The target is the putative Se/S carrier protein-like domain-containing protein from Eubacterium.

Target sequence: MRDSDYGIIAFENTHSAMTAERVLTGLLDFILMPTPREIAAGCGIAMRLSLEAVPEALAQLDTAGFDSSLRQAYRIITDDGAPRAEALPG

Starting nanobody, numbered sequentially along the chain: QVQLQESGGGLVQAGGSLRLSCAASGTISDLLIVGWYRQAPGKERELVAGIFFDGGTLYADSVKSRFTISRDNAKNTVYLQMNSLKPEDTAVYYCAARLFFESLYYYWGQGTQVTVSS

This is the structural model for those sequences.
Amino acid sequence: MRDSDYGIIAFENTHSAMTAERVLTGLLDFILMPTPREIAAGCGIAMRLSLEAVPEALAQLDTAGFDSSLRQAYRIITDDGAPRAEALPG
Amino acid sequence: QVQLQESGGGLVQAGGSLRLSCAASGTISDLLIVGWYRQAPGKERELVAGIFFDGGTLYADSVKSRFTISRDNAKNTVYLQMNSLKPEDTAVYYCAARLFFESLYYYWGQGTQVTVSS
Repeated sequence: MRDSDYGIIAFENTHSAMTAERVLTGLLDFILMPTPREIAAGCGIAMRLSLEAVPEALAQLDTAGFDSSLRQAYRIITDDGAPRAEALPG
Repeated sequence: QVQLQESGGGLVQAGGSLRLSCAASGTISDLLIVGWYRQAPGKERELVAGIFFDGGTLYADSVKSRFTISRDNAKNTVYLQMNSLKPEDTAVYYCAARLFFESLYYYWGQGTQVTVSS
């Protein structure tokens, strides 16, 4: 795991992205960003957070009743080449 | 940094219509959402409608089917068409924007008064 790698949560639609933001505000540090080009699915809004915070973010969404089919977590791999996205379990 | 300038507020009779405008300037390449909030005297500021950078919209239940948000990208201007206005729509309406990469920050306009007389 590289220190420069980060986590992305992508969403099926804008409503679900805004719901996730509402749930996680005050619980975790994150920002909203345009969905990286490396991620082929979802709406154009993604949540960026530290890679190590992703499991807690998904757990908090699950606890709030967020439909897990509306989100997918990724690791953004920042090596010497072009950025790549690797789907994470959740 | 985004600057927001509202216009179009005023006095209108119940059942009437108004169109609010919000012109955005500054760092507009990072706009995530531009929207409208309103605050009536003695009440908390509440979301009315928003439009996202990709065209997605959201509305408060109280204004669905009566209000329409739209955007002219060439002018960086967002519009709120308010139809079938009711006295309970009376409030100061604020344009608000959020940018990508700036969690929790809202940029606010100065507000425009909408007064709906019965």

All structures and binding effects described here are predicted by computation, not measured in a laboratory.

Design 1 mutates the nanobody's phenylalanine 52 to threonine and serine 103 to threonine. Should it be considered a downgrade from the starting design?

Result: Yes, a large predicted downgrade. Phe52, in CDR2, rested against the target's Thr14, Met18 and Ile45, while Ser103, in CDR3, hydrogen-bonded to the backbone of target Phe30. The mutant has no reliable binding pose. Threonine is probably too small to replace the ring, though either mutation could be responsible.

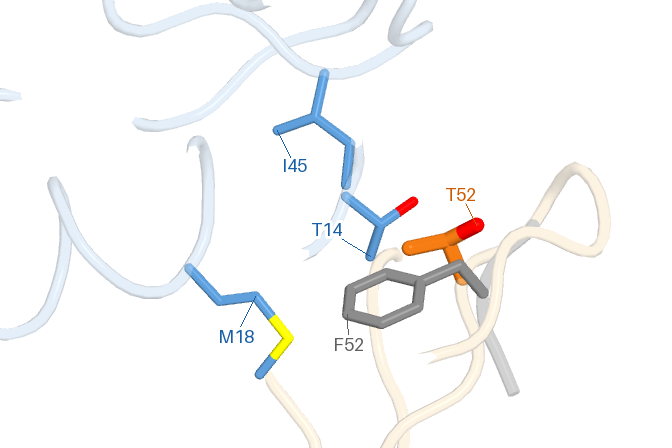
Phenylalanine 52 to threonine beside target Thr14, Met18 and Ile45, with the old side chain gray, the new one orange and target residues blue. Here and below, any dashes link polar atoms that lie close in one sampled model; only those that persist from model to model count as bonds in the text.

Design 2 mutates phenylalanine 52 to leucine, phenylalanine 101 to glycine, serine 103 to proline and leucine 104 to proline. Would dropping it mean missing a better binder?

Result: No, drop it; predicted binding declines sharply. Phe101 lay against target Ile31, Met33 and Pro34 and made a backbone-to-backbone hydrogen bond with target Leu32, while Leu104 touched target Thr25. Glycine removes the ring and loosens the backbone, which may disrupt this strand pairing. With several mutations and no dependable pose, the cause stays open.

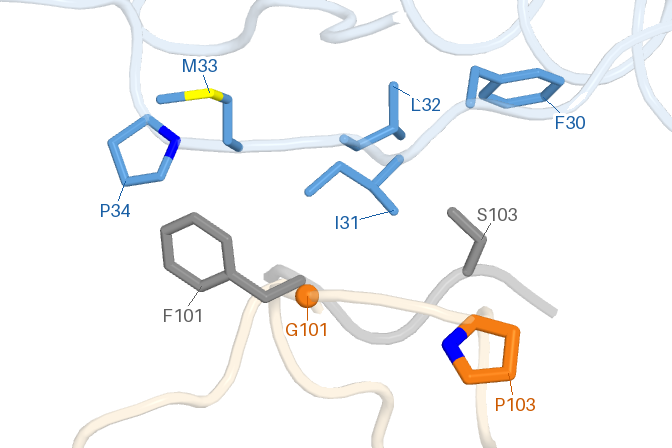
Phenylalanine 101 to glycine and serine 103 to proline, along target Phe30 to Pro34.

Design 3 mutates aspartate 54 to asparagine and leucine 104 to arginine. Up, down or flat: how does predicted binding respond?

Result: Up. Asp54 only grazed target Thr14 and Gly44, whereas Asn54 hydrogen-bonds to the backbone of target Cys43. Arg104 exchanges leucine's contact with target Thr25 for a hydrogen bond to the backbone of target Phe30. Both new side chains can donate hydrogen bonds, which plausibly suits exposed backbone carbonyls. The pair is carried forward in the best design so far.

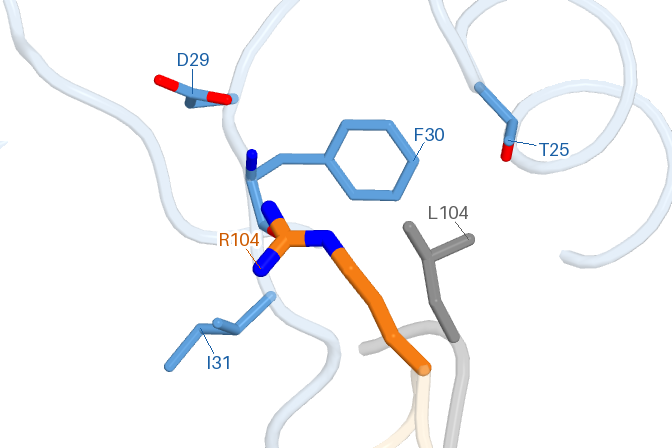
Leucine 104 to arginine, near target Thr25, Asp29, Phe30 and Ile31.

Design 4 mutates the nanobody's leucine 32 to glycine and phenylalanine 100 to isoleucine. Is it true that binding would be unaffected?

Result: No, predicted binding drops steeply. The nanobody's Leu32, in CDR1, met the target's own Leu32 and Ile45, and Phe100 covered target Met33, Pro34 and Ile45. Shrinking both probably leaves this hydrophobic patch poorly filled, and no convincing complex emerges.

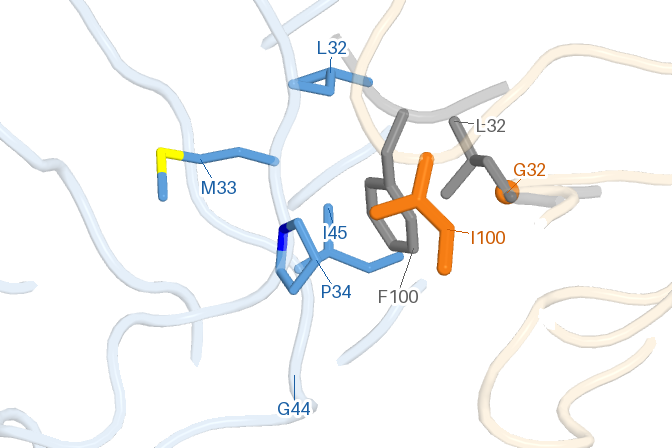
Phenylalanine 100 to isoleucine and leucine 32 to glycine, laid onto the earlier pose near target Leu32, Met33, Pro34 and Ile45.

Design 5 mutates leucine 32 to phenylalanine and glycine 56 to tyrosine. Is it a downgrade from the best design so far?

Result: No, essentially a lateral move in predicted binding. Phe32 keeps the contacts with target Leu32 and Ile45 and also reaches Met18. Tyr56 leans on target Thr14, where glycine had no lasting contact. Both rings fit, but extra contact need not bring a gain, and design 3 stays ahead of the rest.

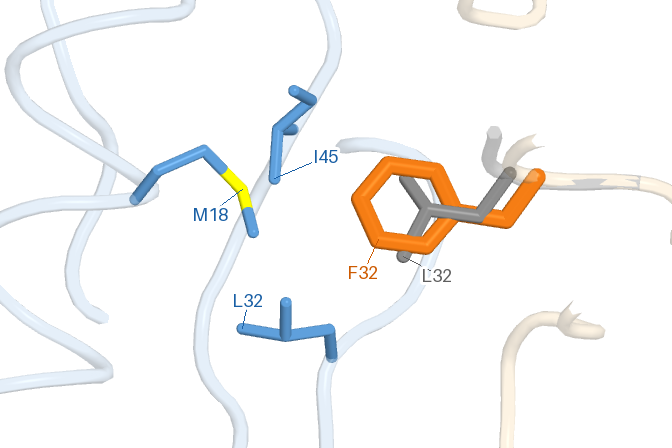
Leucine 32 to phenylalanine, facing target Met18, Leu32 and Ile45.

Design 6 mutates phenylalanine 100 to aspartate and phenylalanine 101 to isoleucine. If we set it aside, do we lose a better binder?

Result: No; it is predicted to bind far worse. Both CDR3 rings lay over target Met33 and Pro34, and the model cannot place the mutant with confidence. Aspartate would put a charge against a nonpolar surface, while isoleucine lacks the flat face that packs well on proline.

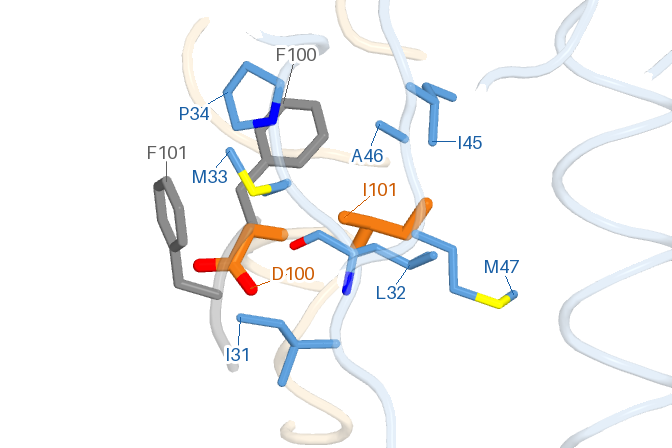
Phenylalanine 101 to isoleucine and phenylalanine 100 to aspartate, laid onto the earlier pose near target Ile31 to Pro34 and Ile45.

Design 7 mutates phenylalanine 53 to lysine and arginine 98 to serine. Does predicted binding go up, go down or stay flat?

Result: Down, by a wide margin. Phe53 sat on target Gly44 and Ile45, and Arg98 formed a salt bridge with Glu21 on the target's helix. Lysine is a poor substitute for a ring, and serine is short and uncharged. Either loss might explain why no clear pose is found.

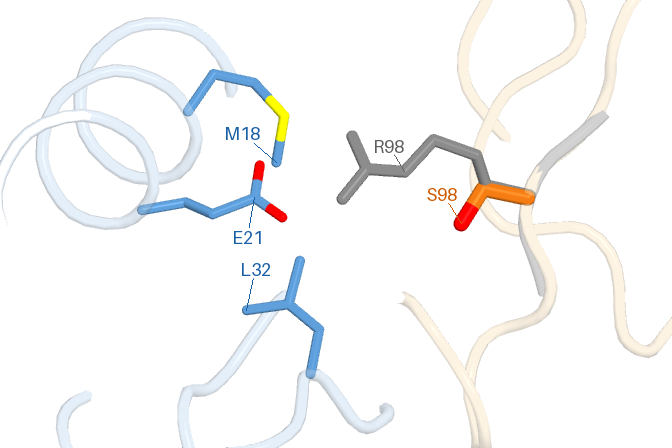
Arginine 98 to serine, laid onto the earlier pose near target Met18, Glu21 and Leu32.

Design 8 mutates phenylalanine 53 to tryptophan, arginine 98 to phenylalanine, phenylalanine 100 to tyrosine and serine 103 to tryptophan. Would this leave binding unchanged?

Result: No, predicted binding falls heavily. In the best design so far, Ser103 touches target Leu32 and hydrogen-bonds to its backbone. The mutations replace that small residue with a bulky one, enlarge two packed rings and remove the charge facing target Glu21. Crowding and the missing salt bridge are both plausible causes, but there is no trustworthy pose to inspect.

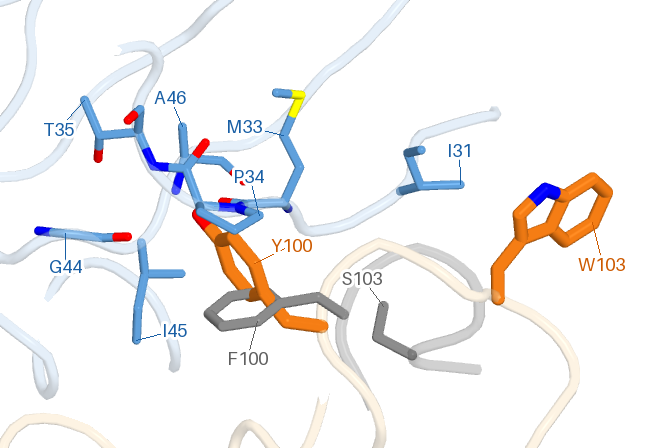
Phenylalanine 100 to tyrosine and serine 103 to tryptophan, laid onto the earlier pose near target Ile31, Met33, Pro34 and Ile45.

Design 9 mutates leucine 32 to tryptophan and arginine 104 to isoleucine. Should we count it as a downgrade?

Result: Yes, a severe one in the prediction, which settles on no firm pose. The space beside target Leu32 and Ile45 accepts leucine or phenylalanine, but tryptophan may be too large. Isoleucine also cannot make arginine's hydrogen bond to target Phe30.

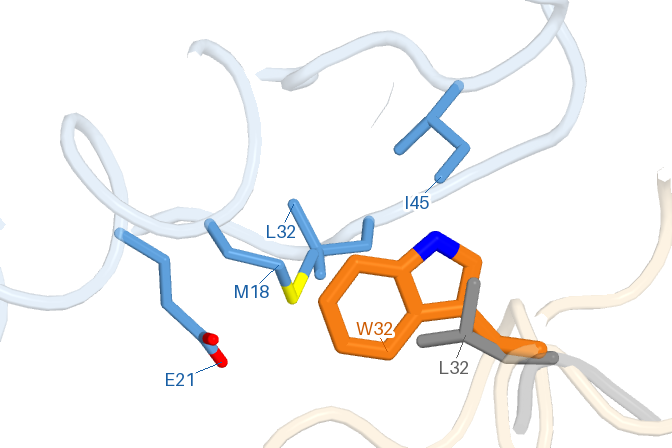
Leucine 32 to tryptophan, laid onto the earlier pose near target Met18, Glu21, Leu32 and Ile45.

Design 10 mutates asparagine 54 to phenylalanine and arginine 104 to isoleucine. Would discarding it cost us a better binder?

Result: No, discard it; expected binding is much weaker. Neither side chain can hydrogen-bond to the target backbone at Cys43 or Phe30, and the pose becomes uncertain. The starting design docked without those bonds from these positions, so the new shapes may also fit badly.

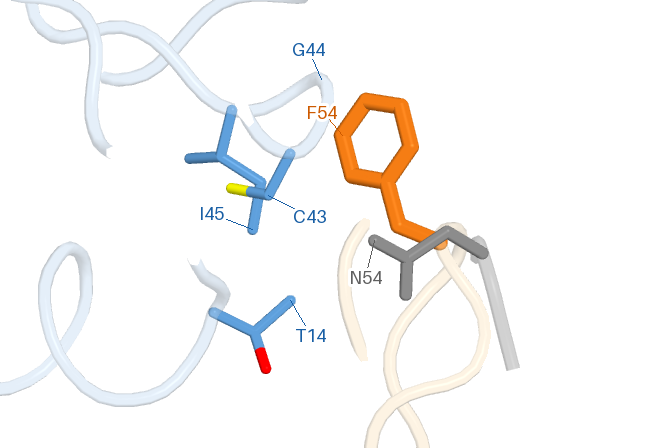
Asparagine 54 to phenylalanine, laid onto the earlier pose near target Thr14, Cys43, Gly44 and Ile45.

Design 11 mutates leucine 32 to methionine, phenylalanine 52 to tryptophan, phenylalanine 53 to threonine and phenylalanine 101 to leucine. Is the predicted effect on binding up, down or flat?

Result: Far down, with no credible pose. The first three positions all touched target Ile45, and Phe101 covered target Met33 and Pro34. Most of the replacements are still hydrophobic, which suggests that shape matters as well, although no single mutation can be blamed.

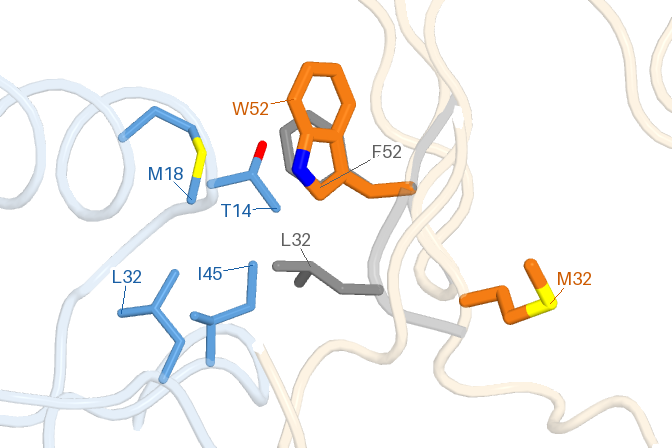
Phenylalanine 52 to tryptophan and leucine 32 to methionine, laid onto the earlier pose near target Thr14, Met18, Leu32 and Ile45.

Design 12 mutates phenylalanine 52 to tryptophan and phenylalanine 53 to leucine. Is binding indifferent to this pair?

Result: No, predicted binding drops greatly and the docking is unreliable. Tryptophan may overfill the space among target Thr14, Met18 and Ile45. Leucine may lie less snugly than a flat ring on target Gly44, whose backbone has no side chain to cover it.

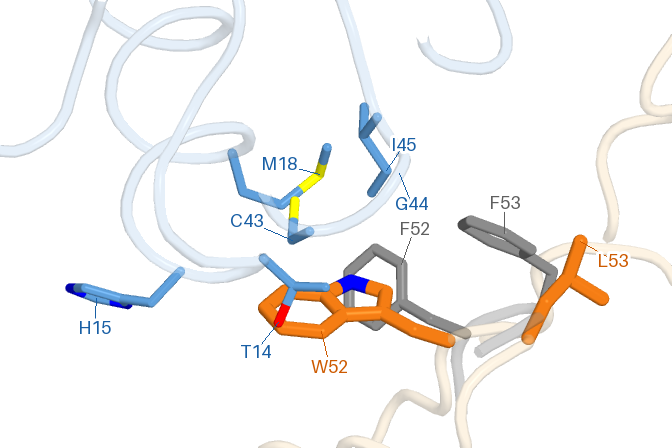
Phenylalanine 52 to tryptophan and phenylalanine 53 to leucine, laid onto the earlier pose near target Thr14, Met18, Gly44 and Ile45.

Design 13 mutates glycine 56 to tyrosine and serine 103 to proline. Is this a step down from the best design so far?

Result: No, a predicted upgrade. Tyr56 again rests on target Thr14, while Pro103 gives up serine's contacts with target Leu32 and makes no consistent ones of its own. Proline may help by stiffening CDR3, though its effect is not isolated. Evidently it need not have caused the loss in design 2. Both mutations are kept in the new best design so far.

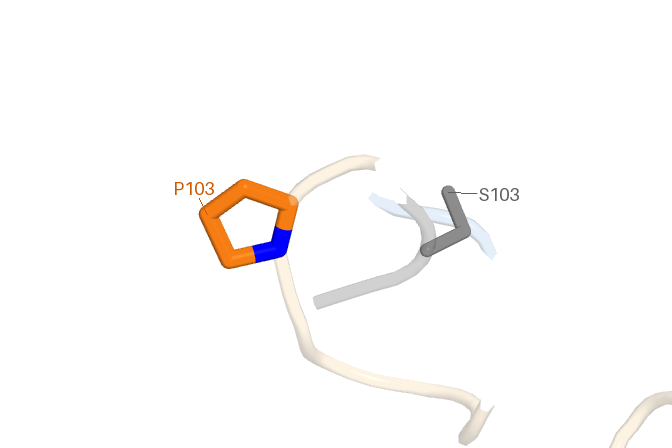
Serine 103 to proline, with the old binder laid onto the new pose and no target residue close enough to draw.

Design 14 mutates leucine 32 to phenylalanine and phenylalanine 101 to tyrosine. Would leaving it out mean overlooking a better binder?

Result: No, it is predicted to bind about the same. Nanobody Leu32 now touches only target Ile45, and phenylalanine adds target Met18 and Leu32. Tyr101 preserves the backbone hydrogen bond and the packing on target Met33 and Pro34, and adds Ile31. However, Phe100 loses target Ile45, perhaps offsetting the additions. Design 13 remains the best so far.

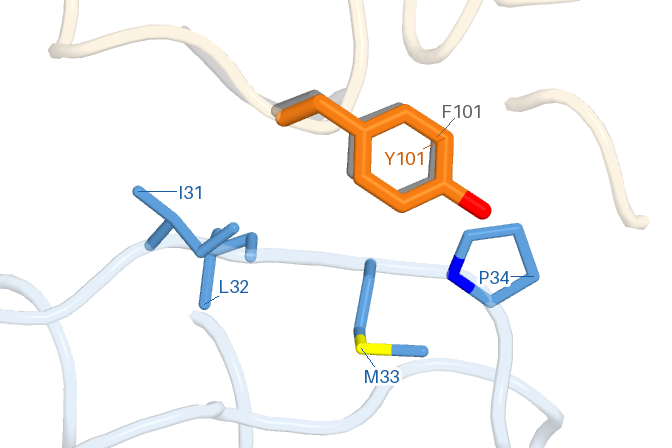
Phenylalanine 101 to tyrosine, beside target Ile31, Leu32, Met33 and Pro34.

Design 15 mutates leucine 32 to phenylalanine, valine 34 to methionine, leucine 58 to glutamate and phenylalanine 101 to tyrosine. Up, down or flat for predicted binding?

Result: Up. Phe32 again spans target Met18, Leu32 and Ile45, Tyr101 keeps phenylalanine's contacts, and Phe100 again loses target Ile45. The only sequence differences from design 14 are Met34 in CDR1 and Glu58 in CDR2, so one or both appear to supply the gain. Neither position steadily touches the target before or after, so the contacts do not explain it. All four mutations are carried forward.

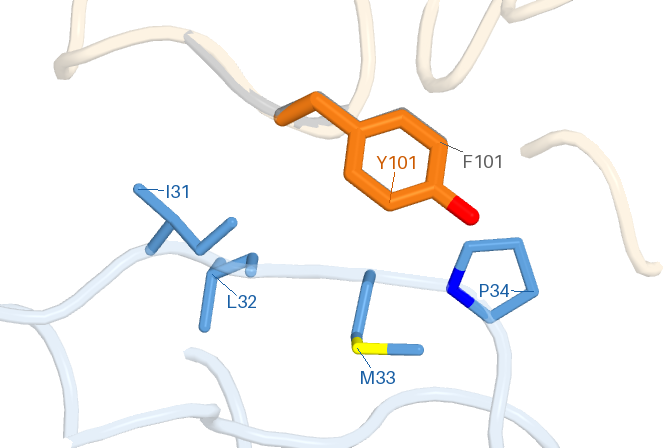
Phenylalanine 101 to tyrosine, alongside the target strand from Ile31 to Pro34.

Design 16 mutates phenylalanine 32 to aspartate, phenylalanine 52 to leucine, arginine 98 to lysine and phenylalanine 100 to leucine. Is it true that binding would stay as it is?

Result: No, predicted binding falls a long way. Asp32 loses all the ring's hydrophobic contacts, and the nanobody shifts. Leu52 keeps target Thr14 but trades Met18 for Cys43 and Ile45, while nanobody Ile33 moves onto target Thr14, Met18 and Ile45. Phe53 leaves target Gly44 and Ile45, and Asn54 loses a hydrogen bond to target Thr14. Lys98 retains the salt bridge and Leu100 touches the same residues as phenylalanine did, making the charge at position 32 a likely, though unproven, cause.

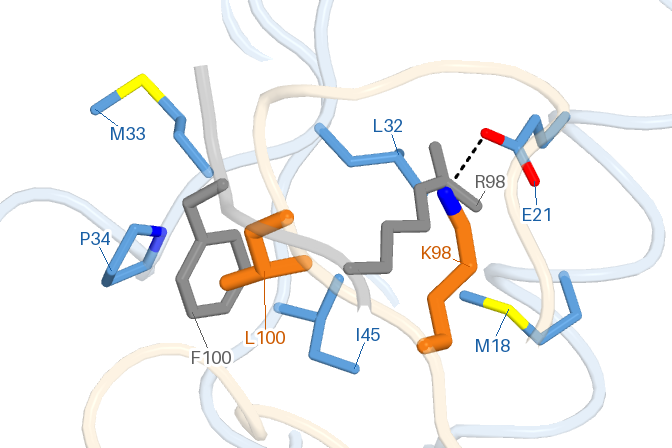
Phenylalanine 100 to leucine and arginine 98 to lysine, near target Met18, Glu21, Leu32, Met33 and Pro34.

Design 17 mutates phenylalanine 32 to tyrosine and phenylalanine 100 to leucine. Should it be considered a downgrade from the best design so far?

Result: Yes, a large predicted downgrade, without a well-defined pose. Tyrosine may force a hydroxyl among target Met18, Leu32 and Ile45, and leucine may cover target Leu32, Met33 and Pro34 less well than a ring. Leu100 is shared with design 16, so it could contribute to both losses.

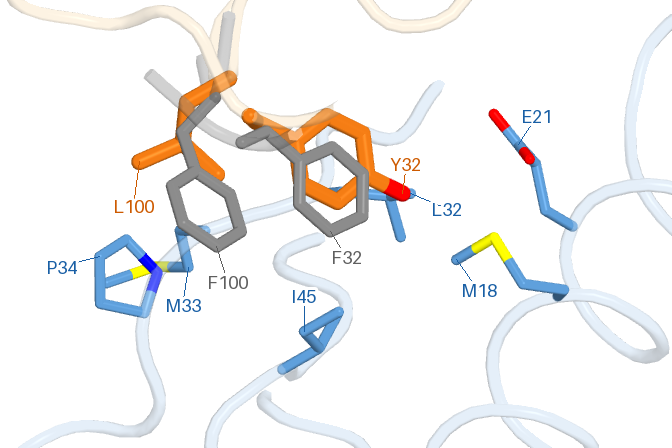
Phenylalanine 32 to tyrosine and phenylalanine 100 to leucine, near target Met18, Leu32, Met33, Pro34 and Ile45.

Design 15 is the best overall, with a confidently modelled interface and far better predicted binding than the start. It carries Phe32, Met34, Asn54, Tyr56, Glu58, Tyr101, Pro103 and Arg104.

Final sequence: QVQLQESGGGLVQAGGSLRLSCAASGTISDLFIMGWYRQAPGKERELVAGIFFNGYTEYADSVKSRFTISRDNAKNTVYLQMNSLKPEDTAVYYCAARLFYEPRYYYWGQGTQVTVSS

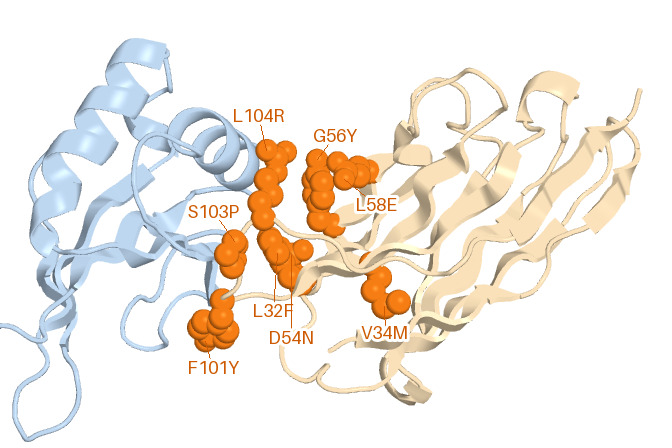
The final complex, with the target pale blue, the nanobody pale orange and side chains that differ from the start as orange spheres.

The predictions favor a nanobody that lays aromatic rings across the target's hydrophobic helix and strand surface. Phe52 covers target Thr14 and Met18, Phe53 covers Gly44 and Ile45, and Phe100 covers Leu32, Met33 and Pro34. Nanobody position 32 suits phenylalanine or leucine against target Ile45. Position 101 suits phenylalanine or tyrosine, with its backbone paired to target Leu32.

Around this core, the favored residues are Arg98 for the salt bridge to target Glu21, Asn54 for hydrogen bonds to target Thr14 and Cys43, Tyr56 against Thr14, and Arg104, which ends up against Glu21. Pro103, Met34 and Glu58 accompany predicted gains without steady target contact.

The predictions argue against putting charged, small or oversized side chains in the core, removing the positive charge at 98, or making both 54 and 104 hydrophobic. Every design that replaced Phe52, Phe53, Arg98 or Phe100 fared far worse, though always with several mutations at once, so each individual preference remains an inference.